# Shaping a minibinder against a UPF0102 protein

The target, UPF0102 protein SAMN02745217_01153: MYNKRAVGSEKEQMAAAYLTAAGYRILAANFFTRSGEVDLIAREEEALVFIEVKYRKDLQSGSPLEAIDSKKIRNICKAARYYMYINHIPEDTPCRFDVIGIVGEEVTLIRNAFDAQY

The starting binder, 73 residues long: MSERRFRRLAALALIIVFESPDPELAREAQEALREMRGRLLVLDGEDVREVRGMSDEERREEMRRLAREFRAQ

Predicted complex (target, then binder):
Amino acid sequence: MYNKRAVGSEKEQMAAAYLTAAGYRILAANFFTRSGEVDLIAREEEALVFIEVKYRKDLQSGSPLEAIDSKKIRNICKAARYYMYINHIPEDTPCRFDVIGIVGEEVTLIRNAFDAQY
Amino acid sequence: MSERRFRRLAALALIIVFESPDPELAREAQEALREMRGRLLVLDGEDVREVRGMSDEERREEMRRLAREFRAQ
């Protein structure tokens, strides 16, 4: 059973609620490794999905958030591979990387947002 | 507005909100996202890749055009 309290932050709680309503089953939140992190990990049918949450509460700060660059993608992929390794998940398991964009209260899901980078 | 154009408007607005250095344009994009509330906002990575290849000016022009079409429905 996934522990909702482990999701901690407002952005991750909003994302987890949205994903659950969309039929995802949340497996982990805030999965940290030495090389990277994954905000949420879930199952959608047969696929293991690694989710990055981009959050902009309001525009008052004035600066745009940086795009998910190649370094960030590589770090997410490293953490995803480690998750699969320690949980004995077969290497041929269908995997996907999604992004949730949150602007204020507006949530958008981007399926297959980027490909793995090694 | 067609489903394809709806998804394109959403993708444009998201890229602008998160990546544009123009604060006025970012506010317009946020308003477009708010106006689309209550509709399915599920995109595919291809929707985002298509608009990411555009210049900021091209995204601005197209977002404004599609937002007007959306409001006119």

The site centres on the target's strands from G101 to R111, with K54 to R56 and the loop residues L59 and L65 nearby. The binder's first two helices rest on this surface, while its residues 41 to 45 pair with the backbone of target L109 and R111. Every structure and outcome here is predicted by computation, not measured.

Each step alters the best binder so far, which we call the parent sequence.

## The helix face and the paired strand

Step 1. Would you expect F to E at position 18, with L to F at position 33, to help the binder engage the target?

Result: No, the pair is predicted to hinder engagement severely. In the parent sequence, F18 lies against target K54, Y55, L65, G101 and V103, and L33 also meets V103. The variant cannot be placed reliably. Burying a charge where a ring sat is a plausible cause, but crowding at position 33 could contribute.

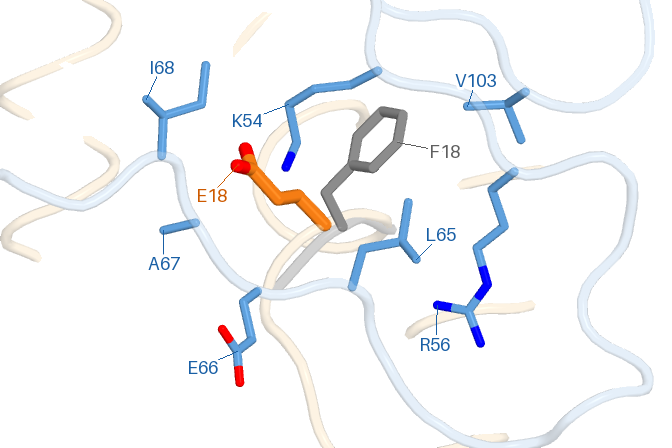
F to E at position 18, overlaid on the parent's pose, with the old side chain gray, the new one orange and target residues, including K54, L65 and V103, blue. In every panel, a dashed line is a polar contact in that particular model; the text counts only contacts that most of the models share.

Step 2. Does L to Q at position 43 leave the target bound more firmly?

Result: No, less firmly in the prediction. On the binder's strand, L43 covers target T108 and I110 and makes backbone hydrogen bonds with L109 and R111. Glutamine only grazes target N112 and A113, and binder V17, L41 and V48 lose packing too. A polar amide seems a poor anchor for this patch.

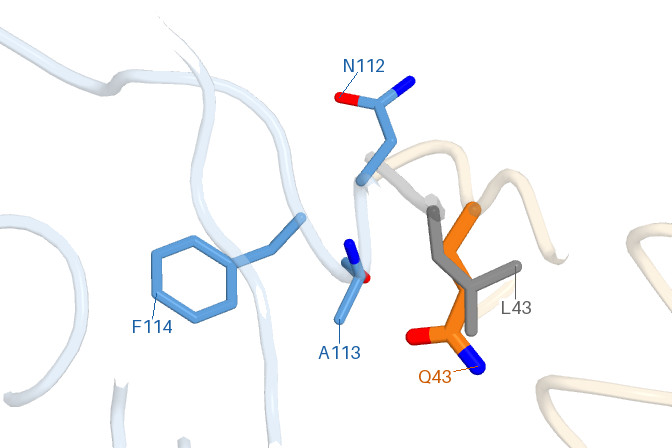
L to Q at position 43 near target N112, A113 and F114, with the old binder overlaid on the new pose.

Step 3. Is D to E at position 44 better, worse or the same for binding?

Result: Better, as computed, and this becomes the parent sequence. Aspartate at this strand position hardly reaches the target. Glutamate lies along target R111, forms a salt bridge with it and hydrogen bonds to N112. The charge is unchanged, so the gain probably comes from the reach of an extra methylene.

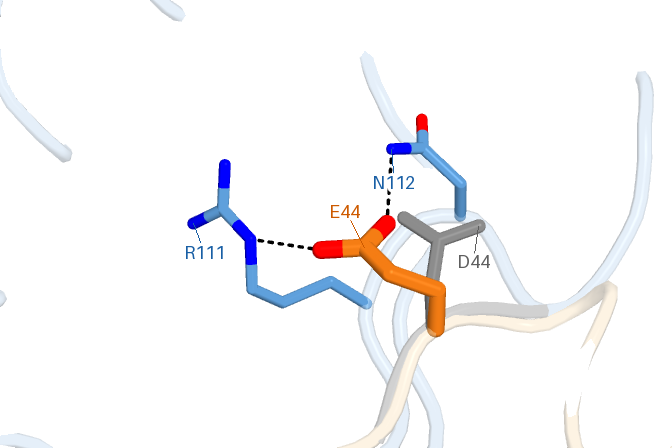
D to E at position 44, with target R111 and N112.

Step 4. Should A to L at position 26 help engagement?

Result: No, predicted engagement seems unaffected, and the parent sequence stays. Alanine, in the second helix, already rests on target L59. Leucine merely brushes target R56 and L59, and new packing of binder V17 against R56 brings no clear benefit.

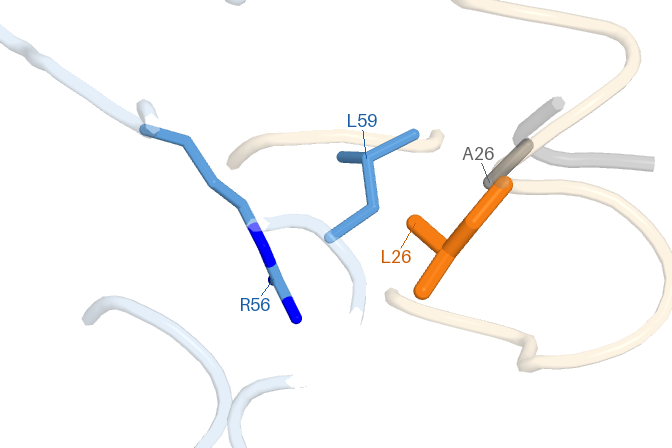
A to L at position 26, with target R56 and L59.

Step 5. With E44 now in the binder, does L to Q at position 43 give a firmer hold?

Result: No, the modelled hold is far weaker. This time glutamine keeps the backbone pairing and touches target I110, but leaves T108. Binder F18 trades target Y55 for I102, binder L33 loses V103, and binder R49 gains a hydrogen bond to the N112 backbone. Strand pairing apparently needs a nonpolar side chain to support it here.

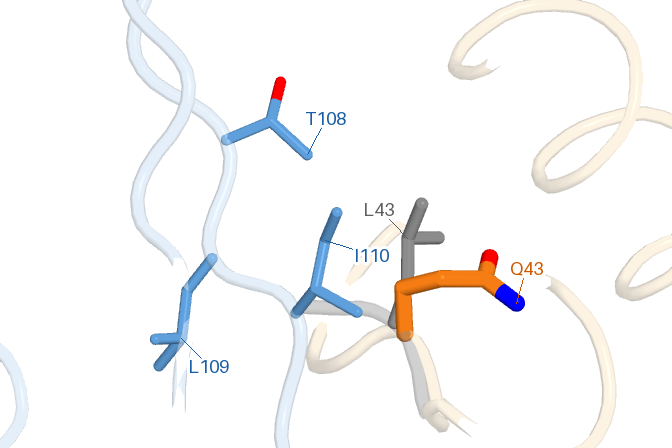
L to Q at position 43, with target T108, L109 and I110.

## The loop facing target E106

Step 6. How does R to H at position 37 compare with the parent sequence?

Result: About the same in predicted binding, so arginine stays. This loop residue forms a salt bridge with target E106 in the starting design, but only skims it in the current parent. Histidine hydrogen bonds to E106, while binder L41 loses its backbone bond to target Y18. The changes may cancel.

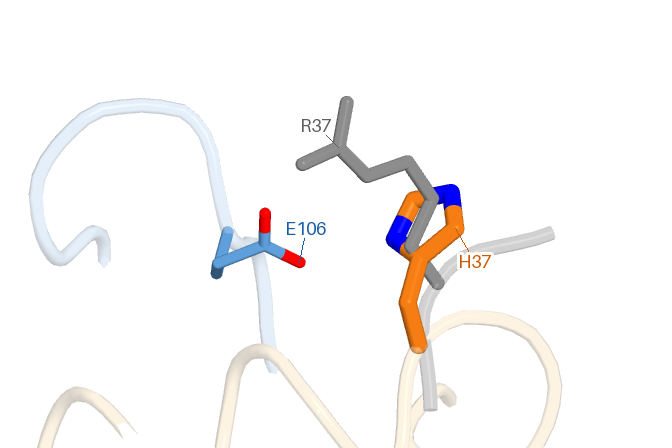
R to H at position 37, with target E106.

Step 7. Would you expect R to E at position 37 to help?

Result: No, it is expected to hinder engagement. A marginal contact gives way to a carboxylate close to that of target E106. Since histidine is tolerated, repulsion between like charges is a likelier explanation than the loss of arginine itself.

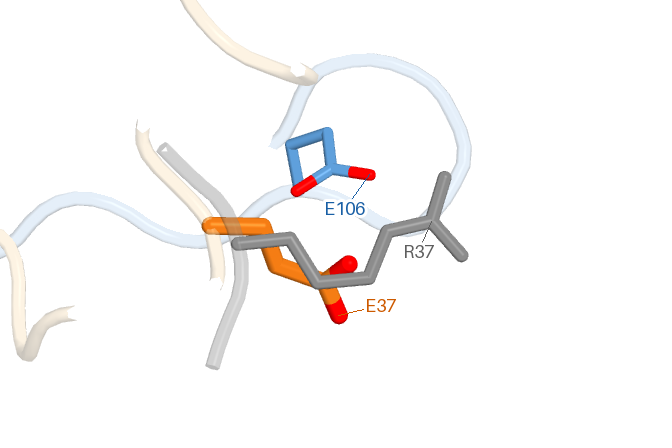
R to E at position 37, with target E106.

Step 8. Do A to L at position 26 and L to R at position 41 leave the target held more firmly?

Result: Yes, more firmly by prediction, and both are carried forward. Binder L26 rests on target L59, as alanine did. In the loop, R41 keeps leucine's backbone bonds to target Y18 and L109 and its packing against T108. It adds a salt bridge to target E106 and hydrogen bonds to T108 and the V107 backbone. Binder L14 also gains target G101. Because L26 alone is neutral in step 4, arginine probably supplies the gain, packing with its stem and bonding with its tip.

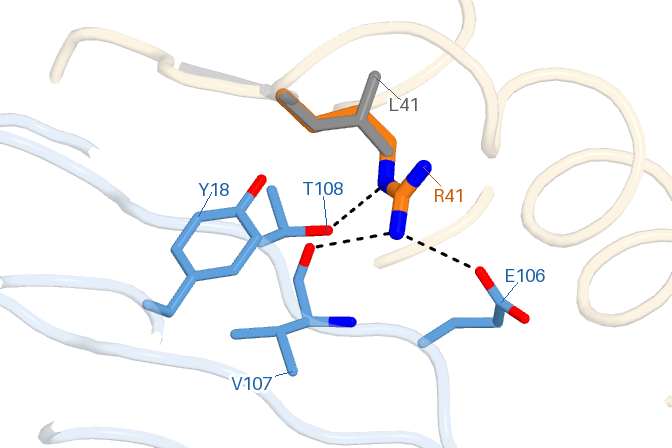
L to R at position 41, with target Y18, E106, V107 and T108.

## The helices and their surroundings

Step 9. Is D to P at position 56, with A to V at position 67, better, worse or the same?

Result: About the same, as modelled, and neither is kept. Both positions belong to the binder's fourth helix and make no lasting contact with the target before or after.

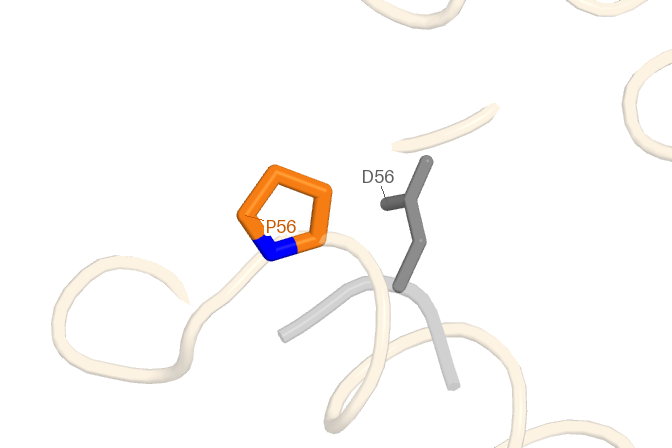
D to P at position 56, with no target residue near enough to draw.

Step 10. Would L to I at position 14 and L to P at position 33 help the binder engage?

Result: No, predicted engagement suffers greatly. In the parent sequence, L14 covers target G101, T108 and I110, and L33 lies against target V103 and E106. No dependable arrangement emerges for the variant. Proline lacks the amide hydrogen a helix uses, and isoleucine branches close to the backbone, so either could disturb the packing.

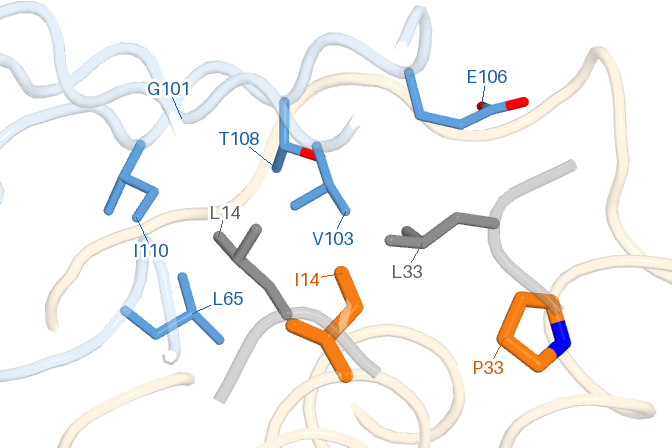
L to I at position 14 and L to P at position 33, with target G101, V103, E106, T108 and I110.

Step 11. Does R to E at position 4 tighten the hold on the target?

Result: No, the computed hold is about as firm, and R4 remains. Neither residue at this spot in the first helix touches the target consistently, which may be why the charge reversal matters less than at position 37.

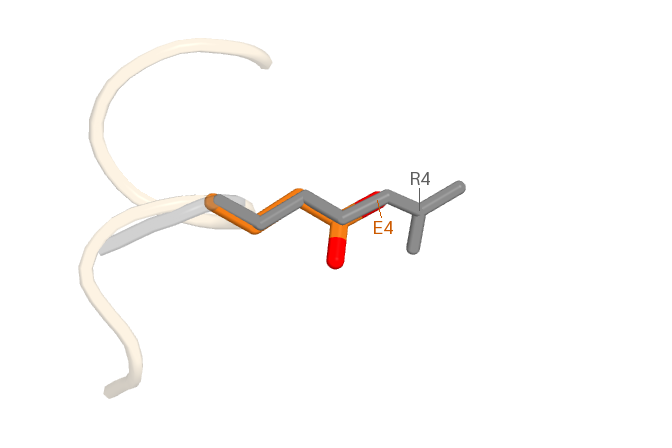
R to E at position 4, with no target residue in drawing range.

Step 12. Where do L to V at position 26 and R to I at position 41 leave binding?

Result: Far worse, by prediction. Valine still meets target L59. Isoleucine retains the backbone bonds and the packing on target T108, but has nothing to replace arginine's polar links to E106, V107 and T108. Binder R37 also loses its salt bridge to E106, and binder L14 its contact with G101. Suspicion falls on position 41, though this pair cannot isolate it.

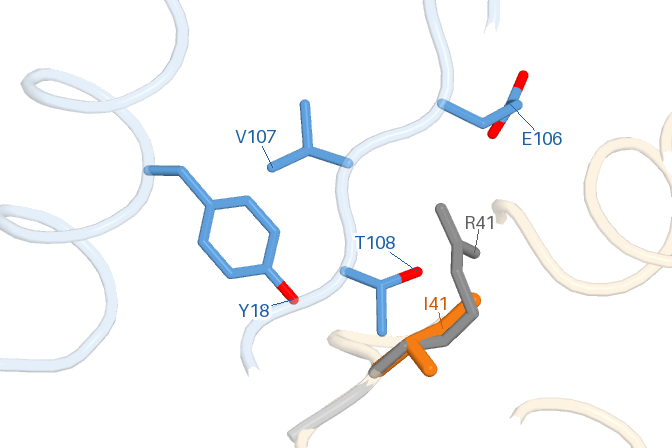
R to I at position 41, with target Y18, E106, V107 and T108.

Step 13. Would you expect A to V at position 67 to help on its own?

Result: No, modelled engagement seems unaffected, and alanine stays. As in step 9, neither side chain settles against the target.

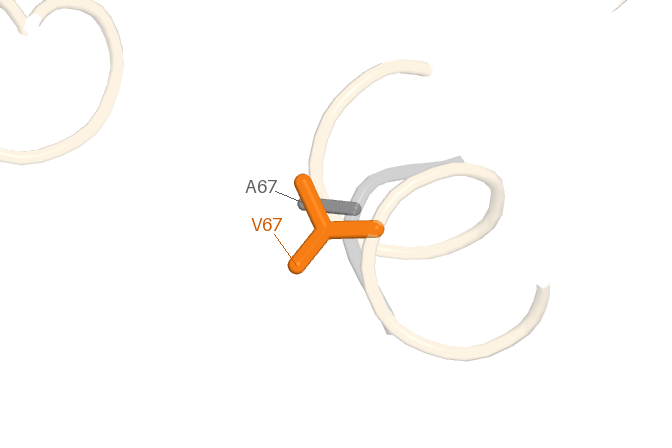
A to V at position 67, with no target residue close enough to show.

## The loop, the strand and the first helix

Step 14. Does L to P at position 40 leave the target bound more firmly?

Result: Yes, more firmly as predicted, and proline joins the parent sequence. Leucine leans on target Y18, whereas proline scarcely touches it, so the contacts do not explain the gain. One possibility is that proline stiffens the loop just ahead of binder R41.

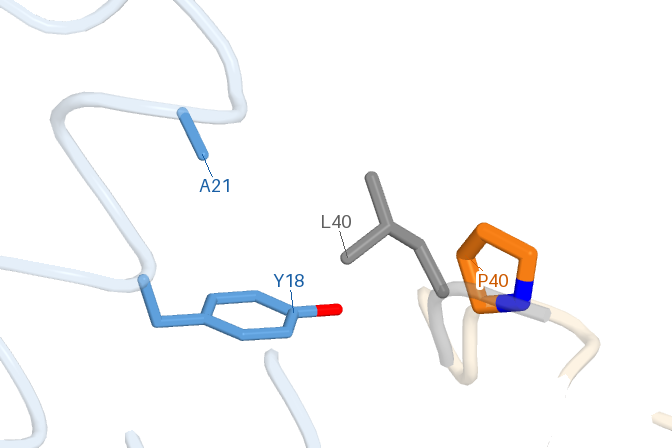
L to P at position 40, with target Y18 and A21.

Step 15. Is R to L at position 41 better, worse or the same?

Result: Far worse in computed binding. Leucine keeps the packing on target T108 and the pairing with L109, but loses the E106 salt bridge and the hydrogen bonds to Y18, V107 and T108. Binder L14 and L33 lose target G101 and E106, respectively. This lone substitution isolates arginine's importance and suggests that nonpolar bulk cannot replace its polar tip.

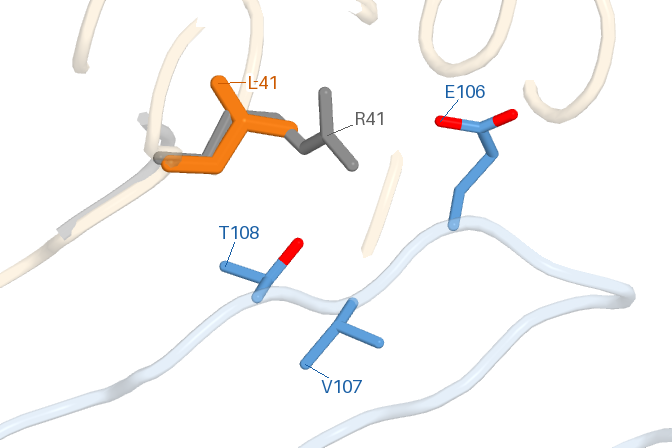
R to L at position 41, with target E106, V107 and T108.

Step 16. Should V to I at position 17, with E to N at position 44, help engagement?

Result: No, they are predicted to hinder it. In the first helix, isoleucine reproduces valine's backbone bond to target R56 and its packing on V103. Asparagine, shorter than glutamate and uncharged, gives up the links to target R111 and N112, only grazing I110 and R111. Binder G45 gains a backbone bond to N112, while binder R41 loses its bond to Y18. The missing salt bridge is a likely cause, though the two effects are not separated.

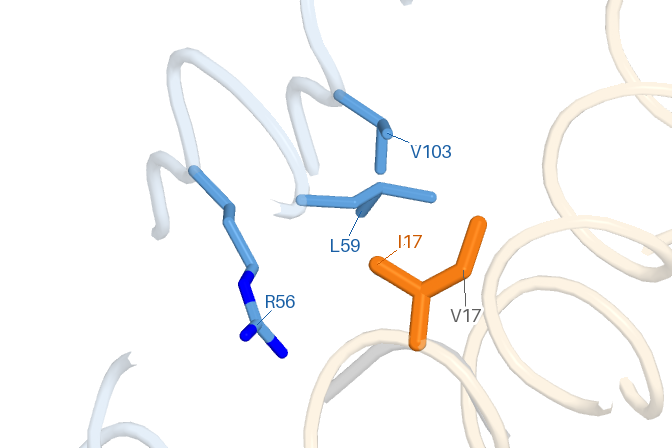
V to I at position 17, with target R56, L59 and V103.

Step 17. Does E to T at position 19 give a firmer hold?

Result: No, about as firm in the model, so the parent sequence stands. Both side chains, in the first helix, just brush target P64, leaving little apparent contact to gain or lose.

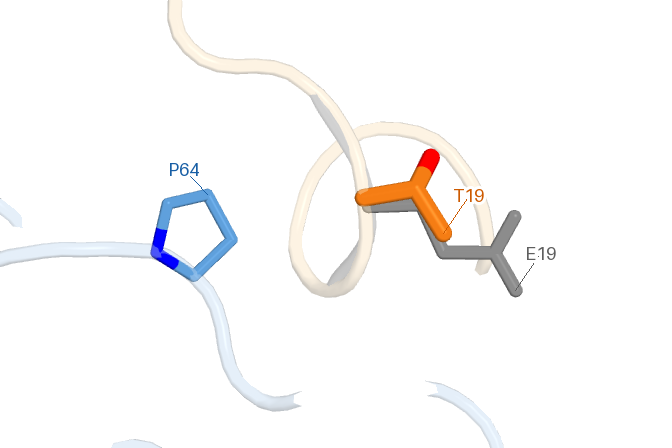
E to T at position 19, with target P64.

Step 18. Is R to Y at position 37, with R to H at position 41, better, worse or the same?

Result: Far worse, as predicted. Both binder arginines form salt bridges with target E106, and both bridges disappear. Tyrosine hardly meets E106. Histidine keeps the contacts with target T108 and L109 but loses Y18 and V107, and binder V42 slips off L109. Removing both positive partners of E106 plausibly explains the drop.

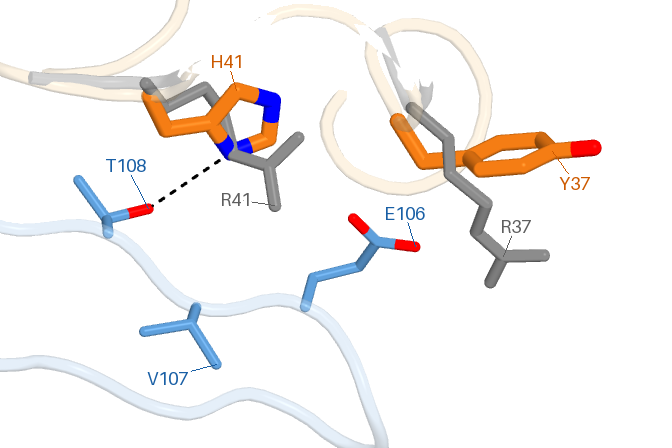
R to H at position 41 and R to Y at position 37, with target E106, V107 and T108.

## The whole interface

The best design comes from step 14: MSERRFRRLAALALIIVFESPDPELLREAQEALREMRGRPRVLEGEDVREVRGMSDEERREEMRRLAREFRAQ

It carries L26, P40, R41 and E44. It is predicted to bind far better than the starting binder, and its interface is modelled with confidence.

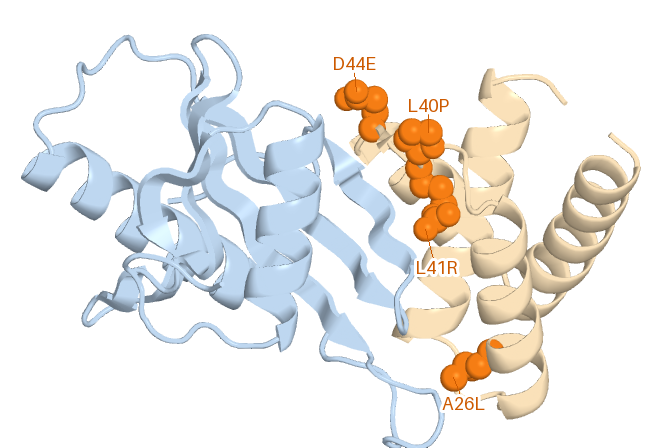
The final complex, with the target pale blue, the binder pale orange and side chains that differ from the start as orange spheres.

So what does this target want? The predictions favor a nonpolar centre, with binder L43 over target T108 and I110 on a strand paired to L109 and R111. Binder L14, V17, F18 and L33 supply the helical packing, although none is tested alone.

Around that centre, they favor long, complementary charges: arginine at position 41 for target E106, V107 and T108, and glutamate at position 44 for target R111 and N112. Proline suits loop position 40, while positions 4, 19, 26, 56 and 67 show little preference in the neutral steps that test them.

They disfavor glutamine at position 43, glutamate at position 37 beside target E106, and giving up R41. On the weaker evidence of paired substitutions, they also argue against a charge at position 18, proline in the helix at position 33 and a short, neutral side chain at position 44.